Engineer: An exposed phenylalanine sits on a strand of our target, a leucine-rich repeat domain from Chamaesiphon polymorphus. The target reads: MINLTFLSLSENQIVEIEPLAGLDKLTFLGLRKNRIGNIKPLARLSNLVNLDLEGNSFAKQPCPLVPENICSF

The starting nanobody reads: QVQLQESGGGLVQAGGSLRLSCATSTHTLSLYQMAWFRQAPGKEREFVAVLDGGTGSTDYANSVKNRFTISRDNAKNTVYLQMNSLKPEDTAVYYCAALRVSFTSGTIPYTLNWGQGTQVTVSS

Folding the sequences together gives this model.
């Protein structure tokens, strides 16, 4: 059952985020200050209005969601 | 299950301020992610703000960023939403939510509890 509407996992040294790809009811997802390199698994989370990715030291990647201002890098 | 009681709603003119309170039954807010959501008539409940009780980190919906501040008082087991520069579009019932999440073996067990809401009405 995946009815979560908000989730923060900030500051957790997370690298792999594929397990989050099915949480399609999320409107907020916080992933600040982790070790994430690939954000494509989040592309199907179409209900997100706020995706916080600050502090992950990405190489440049486009936001996997539209509009792009959903993502904060 | 943690119980939540919102208060502090009311009628205010545009440009004004209100402070919402969410009294909680837990003695350990640090175990919870606390959030505010709001619901205008005929609309879905929408995210407003979140505070991670463990890290102290906060985040906001773009529509309220720099106008609203979520905070807590651990001694009173209470979470707040300070709302400044209010606009008519902020009119809604505001709900407090408490989320506790555990990671075990690749599952995400959780509990999510909601308050009953407090009405905020912003007039022009």
């Amino acid at each position: 059952m995946i009815n979560l509407t908000f989730l923060s996992l900030s500051e957790n040294q997370i690298v792999e985020i594929e397990p989050l790809a099915g949480l399609d009811k999320l409107t907020f997802l916080g992933l600040r200050k982790n070790r994430i390199g690939n954000i494509k698994p989040l592309a199907r989370l179409s209900n997100l209005v706020n995706l916080d990715l600050e502090g992950n030291s990405f190489a440049k990647q486009p936001c996997p969601l539209v509009p792009e201002n959903i993502c904060s890098f | 299950q943690v119980q939540l009681q919102e208060s502090g709603g009311g009628l205010v003119q545009a440009g004004g301020s209100l402070r919402l309170s969410c009294a909680t039954s837990t003695h350990t807010l640090s175990l919870y992610q606390m959030a505010w959501f709001r619901q205008a008539p005929g609309k879905e409940r929408e995210f407003v703000a979140v505070l991670d009780g463990g890290t102290g980190s906060t985040d906001y919906a773009n529509s309220v960023k720099n106008r609203f501040t979520i905070s807590r008082d651990n001694a009173k087991n209470t979470v707040y939403l300070q709302m400044n520069s209010l606009k008519p579009e902020d009119t809604a019932v505001y709900y407090c939510a408490a989320l506790r999440v555990s990671f075990t073996s690749g599952t995400i067990p959780y509990t999510l509890n909601w308050g009953q809401g407090t009405q905020v009405t912003v007039s022009s």

What holds them together?

Analyst: That ring, target Phe6, meets the binder's Ala35, Phe37, Val50, Ala97, Leu99 and Leu112. Numbering runs sequentially along each chain, without an antibody scheme. All structures and binding effects here are computed, not measured.

Engineer: What happens with binder substitutions p.Ala97Ser and p.Ile108His, both in CDR3?

Analyst: Ala97 rests on target Phe6, while Ile108 grazes target Leu4, Leu20 and Leu23. The pair ranks far worse, with no reliable pose. Both bring polarity to greasy surfaces, so either could be responsible.

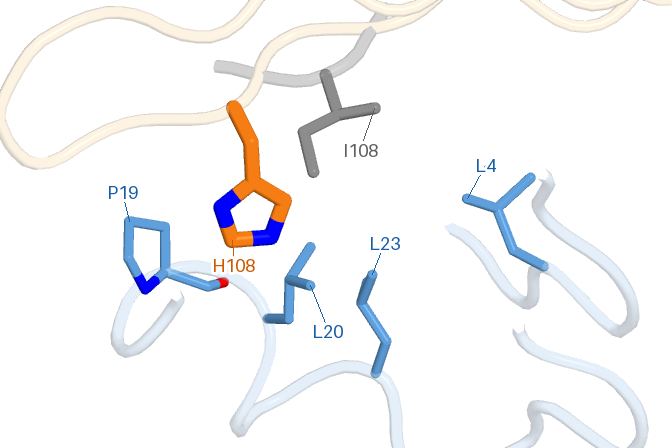
p.Ile108His near target Leu4, Pro19, Leu20 and Leu23, with the old side chain gray, the new orange and the target blue. Dashes in these pictures mark polar contacts in a single prediction; the text goes by what most predictions agree on, which may be fewer bonds.

Engineer: And p.Tyr110Trp, also in CDR3?

Analyst: Tyr110 lies against target Leu4. Predicted binding is weaker. Tryptophan keeps that contact and adds target Ile2, so the contacts don't explain the loss.

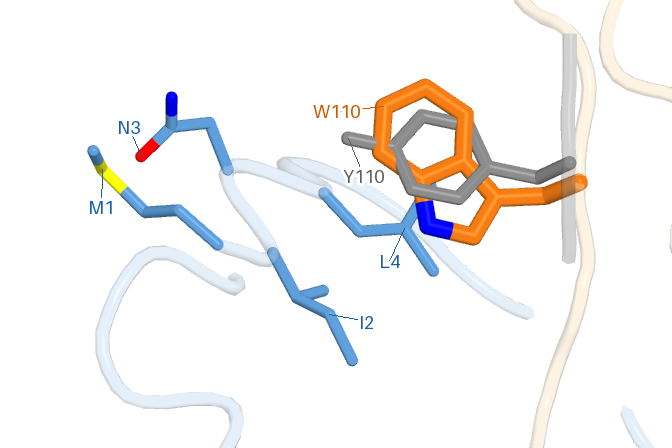
p.Tyr110Trp beside target Met1 through Leu4.

Engineer: What about p.Asp52Phe with p.Ser57Gly in CDR2?

Analyst: Binder Asp52 hydrogen-bonds to target Ser8, and Ser57 brushes target Arg32. This step ranks worse. Phenylalanine covers target Ser8, Ser10 and Phe28, while glycine makes no lasting contact. A bulky ring may suit those serines poorly, or glycine may loosen the loop.

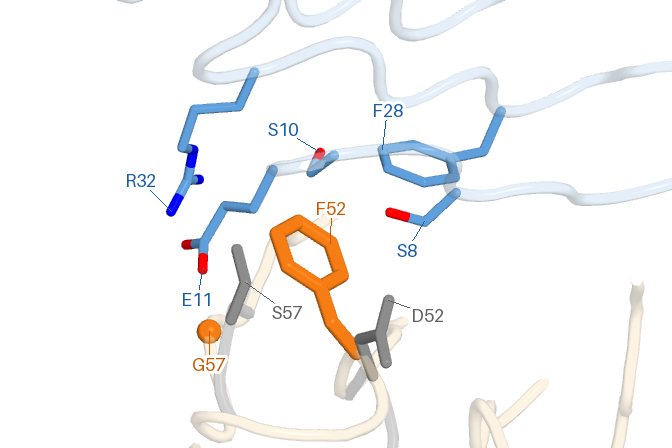
p.Asp52Phe and p.Ser57Gly near target Ser8, Ser10, Phe28 and Arg32.

Engineer: How do p.Ala35Val in CDR1 and p.Phe103Arg in CDR3 fare?

Analyst: Ala35 touches target Phe6, and Phe103 touches target Leu9. The pair is predicted to impair binding greatly, and the pose becomes uncertain. Valine might crowd the ring, or arginine's charge might suit the leucine badly.

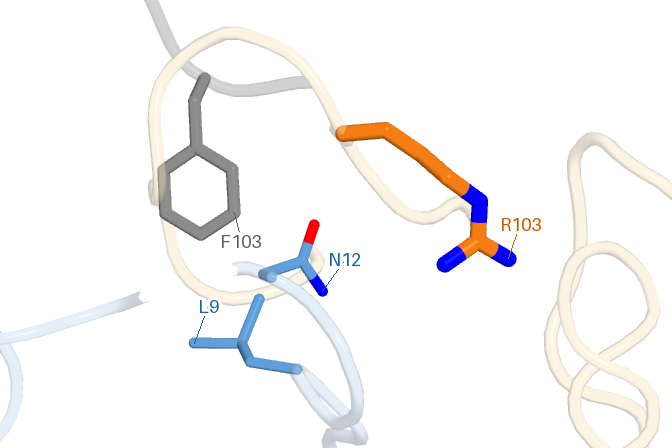
p.Phe103Arg near target Leu9 and Asn12, with the variant laid onto the earlier pose.

Engineer: Suppose we combine p.Thr55Asn and p.Ile108Trp?

Analyst: Thr55, in CDR2, leans on target Glu11, and Ile108 only skims the target's leucines. Predicted binding is stronger, making this the baseline, the design that further steps build on and are compared with. Asn55 hydrogen-bonds to the backbone of target Ser10 and Glu11. Trp108 spreads over target Ile2, Pro19, Leu20 and Leu23, plausibly filling a hydrophobic patch, though this step can't divide the credit.

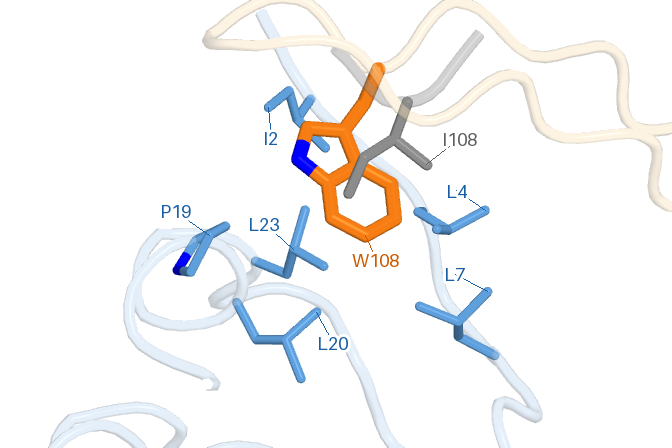
p.Ile108Trp with target Ile2, Pro19, Leu20 and Leu23.

Engineer: From there, p.Thr104Gly with p.Tyr110Trp?

Analyst: Thr104, in CDR3, has no stable contact. Tyr110 touches target Leu4 and now hydrogen-bonds to target Asn3's backbone. The result ranks far worse. Trp110 meets target Ile2 and Leu4 but loses that bond, and Gly104, still without contacts, may make the loop floppier.

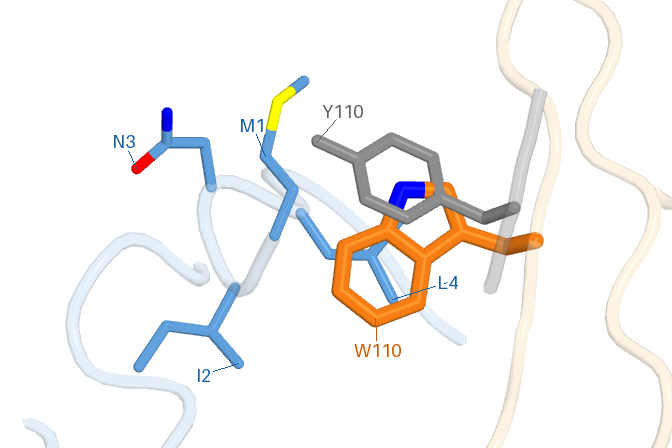
p.Tyr110Trp near target Ile2, Asn3 and Leu4.

Engineer: What do p.Ser57Glu and p.Trp108Met do?

Analyst: Ser57 now sits against target Glu11, and Trp108 covers the hydrophobic patch. Predicted binding is much weaker. Glu57 forms salt bridges with target Arg32 and Lys33 but approaches Glu11's like charge. Met108 retains only target Leu23. Repulsion and lost coverage could both contribute.

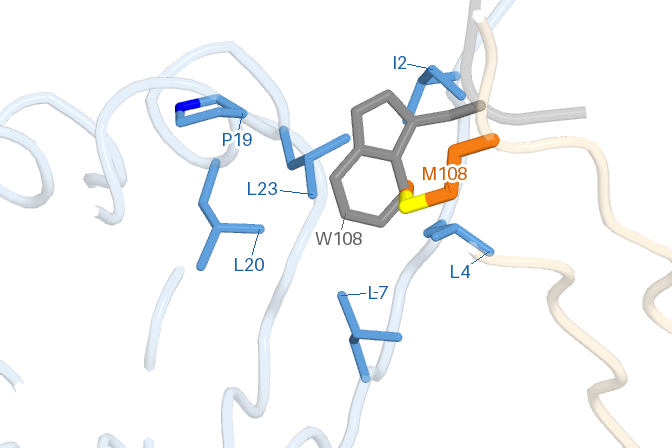
p.Trp108Met with target Ile2, Pro19, Leu20 and Leu23.

Engineer: And p.Ser57Asp with p.Asp59Glu?

Analyst: Ser57 touches target Glu11. Asp59, in CDR2, hydrogen-bonds to target Ser8 and Ser10, touches Phe28 and forms a salt bridge with Arg32, though it lies near the target's own Asp52. This ranks far worse. Glu59 keeps the bridge but loses both serine bonds, Asp57 nears target Glu11, and Asn55's backbone bonds vanish. Like charges and extra length probably disturb this polar network.

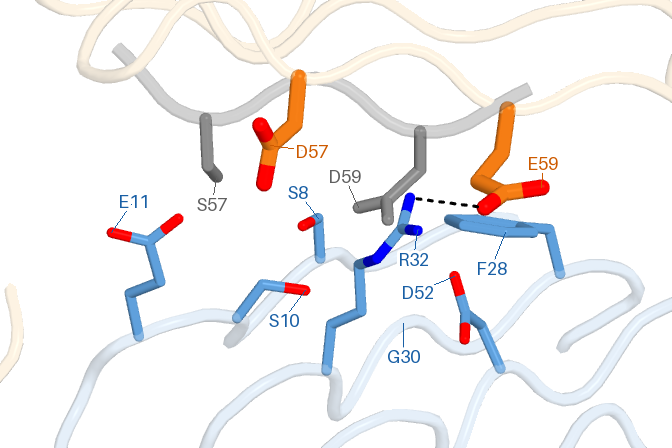
p.Asp59Glu and p.Ser57Asp near target Ser8, Ser10, Glu11, Arg32 and Asp52.

Engineer: What about p.Tyr110Trp alone on this baseline?

Analyst: Tyr110 has its Leu4 contact and Asn3 backbone bond on the target. The substitution is predicted to impair binding. Tryptophan touches target Met1, Asn3 and Leu4 without a hydrogen bond, which extra packing apparently doesn't replace.

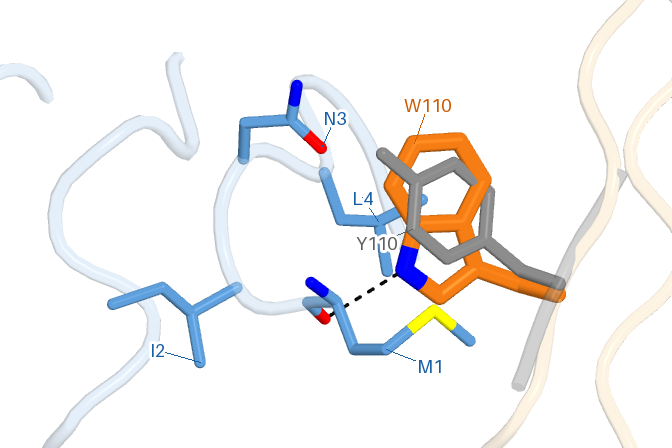
p.Tyr110Trp alongside target Met1, Asn3 and Leu4.

Engineer: How about p.Asn55Gly with p.Asp59Ser?

Analyst: Asn55 holds the target backbone at Ser10 and Glu11, and Asp59 has its serine bonds and salt bridge. Predicted binding is about the same, so the baseline stays. Those bonds go, but Ser59 keeps target Phe28 and hydrogen-bonds to target Asp52, while binder Asp52 regains a bond to target Ser8. New bonds and relieved repulsion may offset the losses.

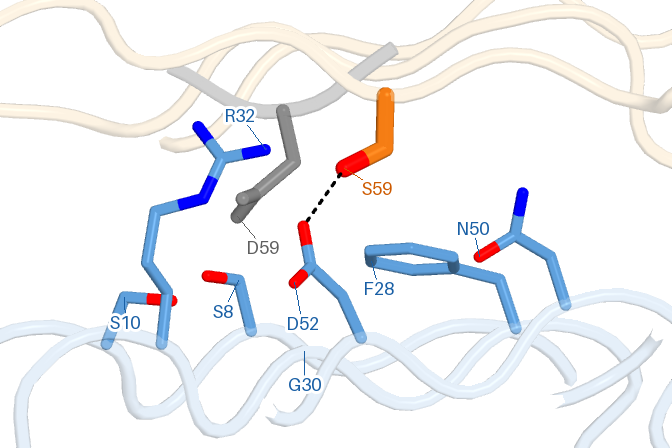
p.Asp59Ser near target Ser8, Phe28, Arg32 and Asp52.

Engineer: And p.Asn55Thr with p.Trp108Asp?

Analyst: Asn55 bonds to the target backbone, and Trp108 lies across the hydrophobic patch. The design ranks far worse. Thr55 merely brushes target Ser10 and Glu11, and Asp108 has no lasting contact. With Asn55 dispensable in the previous step, I suspect the charge replacing the ring.

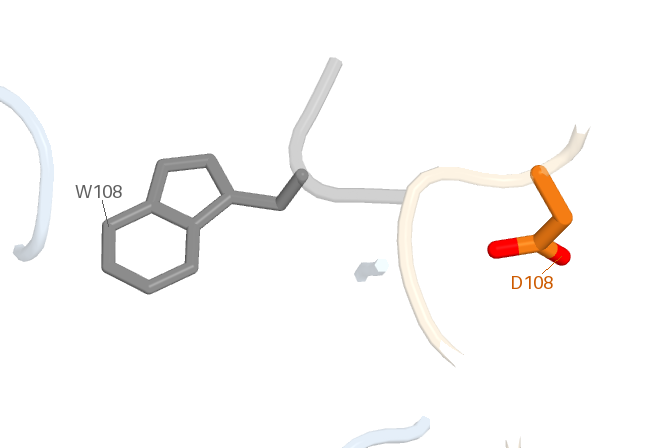
p.Trp108Asp, with the old binder laid onto the new pose and no target residue near enough to draw.

Engineer: What comes of p.Pro109Ser with p.Tyr110Trp?

Analyst: Pro109, in CDR3, makes no steady contact, and Tyr110 still engages target Asn3 and Leu4. Together they are predicted to improve binding, and both join the baseline. Trp110 touches target Met1, Asn3 and Leu4 and hydrogen-bonds to Ile2's backbone, while Trp108 gains a bond to target Pro19's backbone. Trp110 alone ranked worse on the same baseline, so Ser109 makes the difference despite having no stable contact. Removing proline's constraint may let both rings settle.

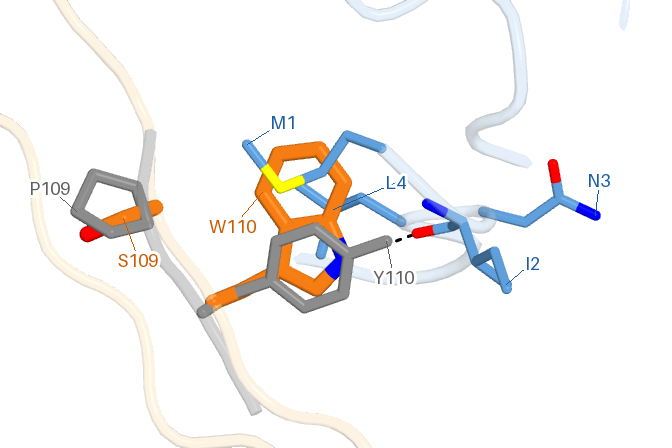
p.Tyr110Trp and p.Pro109Ser beside target Met1 through Leu4.

Engineer: Then p.Ser57Lys with p.Asp59Thr?

Analyst: Ser57 meets target Glu11, and Asp59 links target Ser8, Ser10 and Arg32. Predicted binding is far weaker, and no dependable pose emerges. Lysine near target Arg32 and the loss of aspartate's charge are both possible causes.

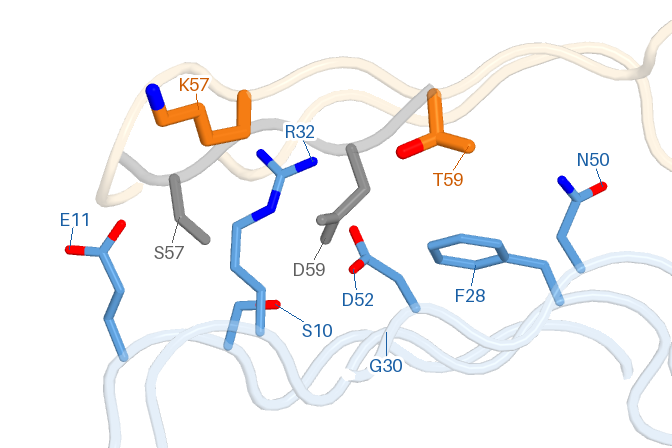
p.Asp59Thr and p.Ser57Lys near target Ser10, Glu11, Arg32 and Asp52.

Engineer: And p.Ser57Thr with p.Asp59Ala?

Analyst: The serine and aspartate start with those same partners. This pair is predicted to impair binding severely. Thr57 only grazes target Ser10, Glu11 and Arg32, and Ala59 keeps just target Phe28. Unlike serine, alanine offers no replacement hydrogen bond, though threonine may share the blame.

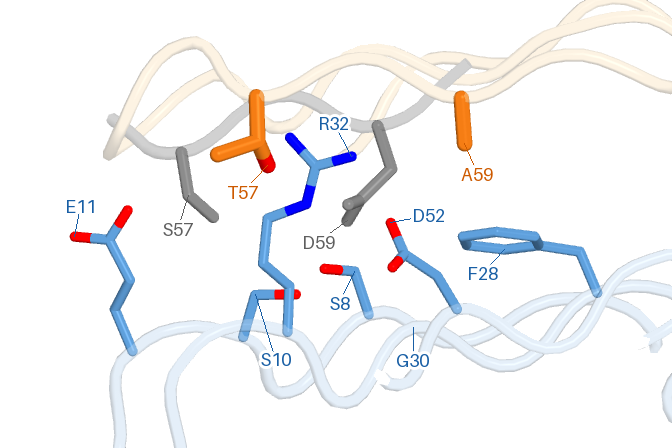
p.Asp59Ala and p.Ser57Thr near target Ser10, Glu11, Phe28 and Arg32.

Engineer: What does p.Trp108Leu do by itself?

Analyst: Trp108 now covers target Leu7, Pro19, Leu20 and Leu23 and bonds to Pro19's backbone. The variant ranks far worse. Leucine reaches only target Leu23. Being hydrophobic seems insufficient here: the ring's breadth and hydrogen-bond donor probably matter.

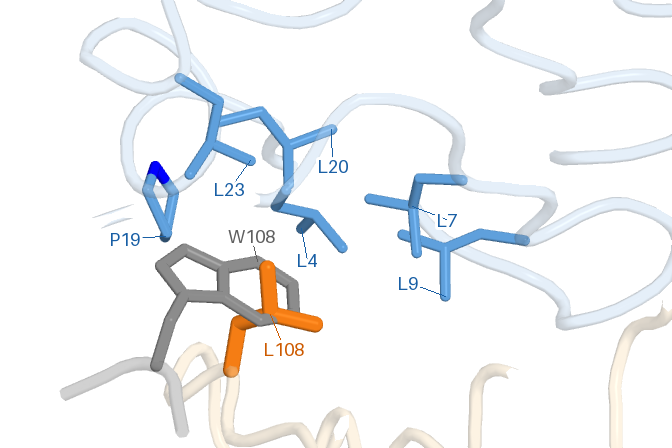
p.Trp108Leu with target Leu7, Pro19, Leu20 and Leu23.

Engineer: What about p.Gln33Lys in CDR1?

Analyst: Gln33 touches target Ser8 and hydrogen-bonds to its backbone. Predicted binding is essentially unchanged, and glutamine stays. Lysine preserves both interactions and adds target Leu7, so either long donor seems to serve.

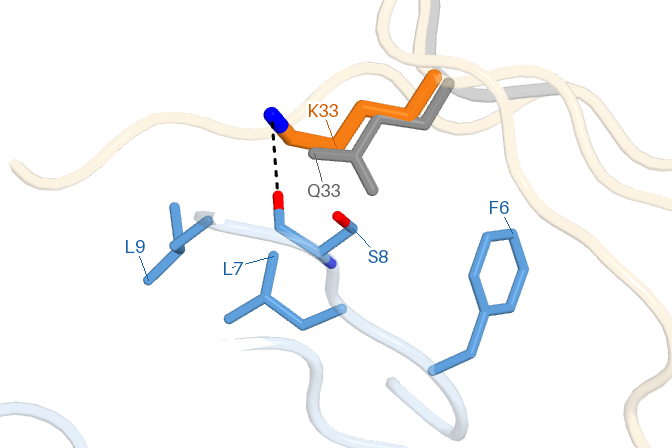
p.Gln33Lys beside target Leu7 and Ser8.

Engineer: And p.Asp52Asn in the binder?

Analyst: That aspartate now only skims target Ser8. The substitution ranks better and enters the baseline. Asparagine touches Ser8 just as lightly. Binder Asn62 gains a bond to target Ser72, but that also appeared with Lys33, without benefit. The contacts leave the gain unexplained; shedding a charge without adding bulk may help.

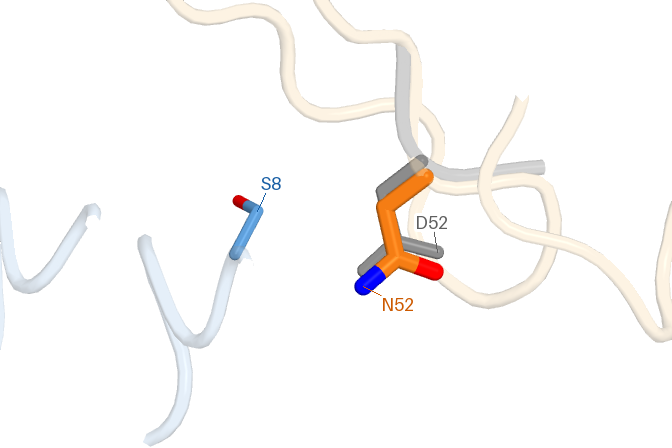
p.Asp52Asn beside target Ser8.

Engineer: Which design is best overall?

Analyst: The one carrying p.Asp52Asn, p.Thr55Asn, p.Ile108Trp, p.Pro109Ser and p.Tyr110Trp. It ranks far better than the start, with a confidently modelled interface, and reads: QVQLQESGGGLVQAGGSLRLSCATSTHTLSLYQMAWFRQAPGKEREFVAVLNGGNGSTDYANSVKNRFTISRDNAKNTVYLQMNSLKPEDTAVYYCAALRVSFTSGTWSWTLNWGQGTQVTVSS

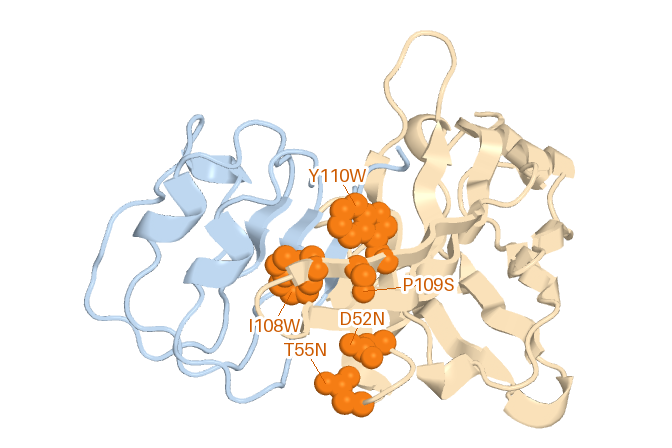
The final complex, with the target pale blue, the binder pale orange and side chains that differ from the start as orange spheres.

Engineer: So what does this target want from a binder?

Analyst: The predictions favor a nonpolar cradle for target Phe6, from binder Ala35, Phe37, Val50, Ala97, Leu99 and Leu112, with Phe47 against target Phe28. They favor Trp108 across the target's Pro19 and leucine patch, and Trp110 at the target's N-terminus when accompanied by Ser109.

On the polar side, they favor a long donor at binder position 33, neutral Asn52, small Ser57, and a short hydrogen-bonding residue at 59. Asp59 reaches target Ser8, Ser10 and Arg32, and Asn55 holds the target backbone, though Ser59 with Gly55 ranks similarly.

They disfavor smaller or charged replacements for Trp108, and Trp110 beside Pro109. Charges at binder position 57 and changes to Ala35 or Ala97 also look risky, although that evidence comes only from paired substitutions.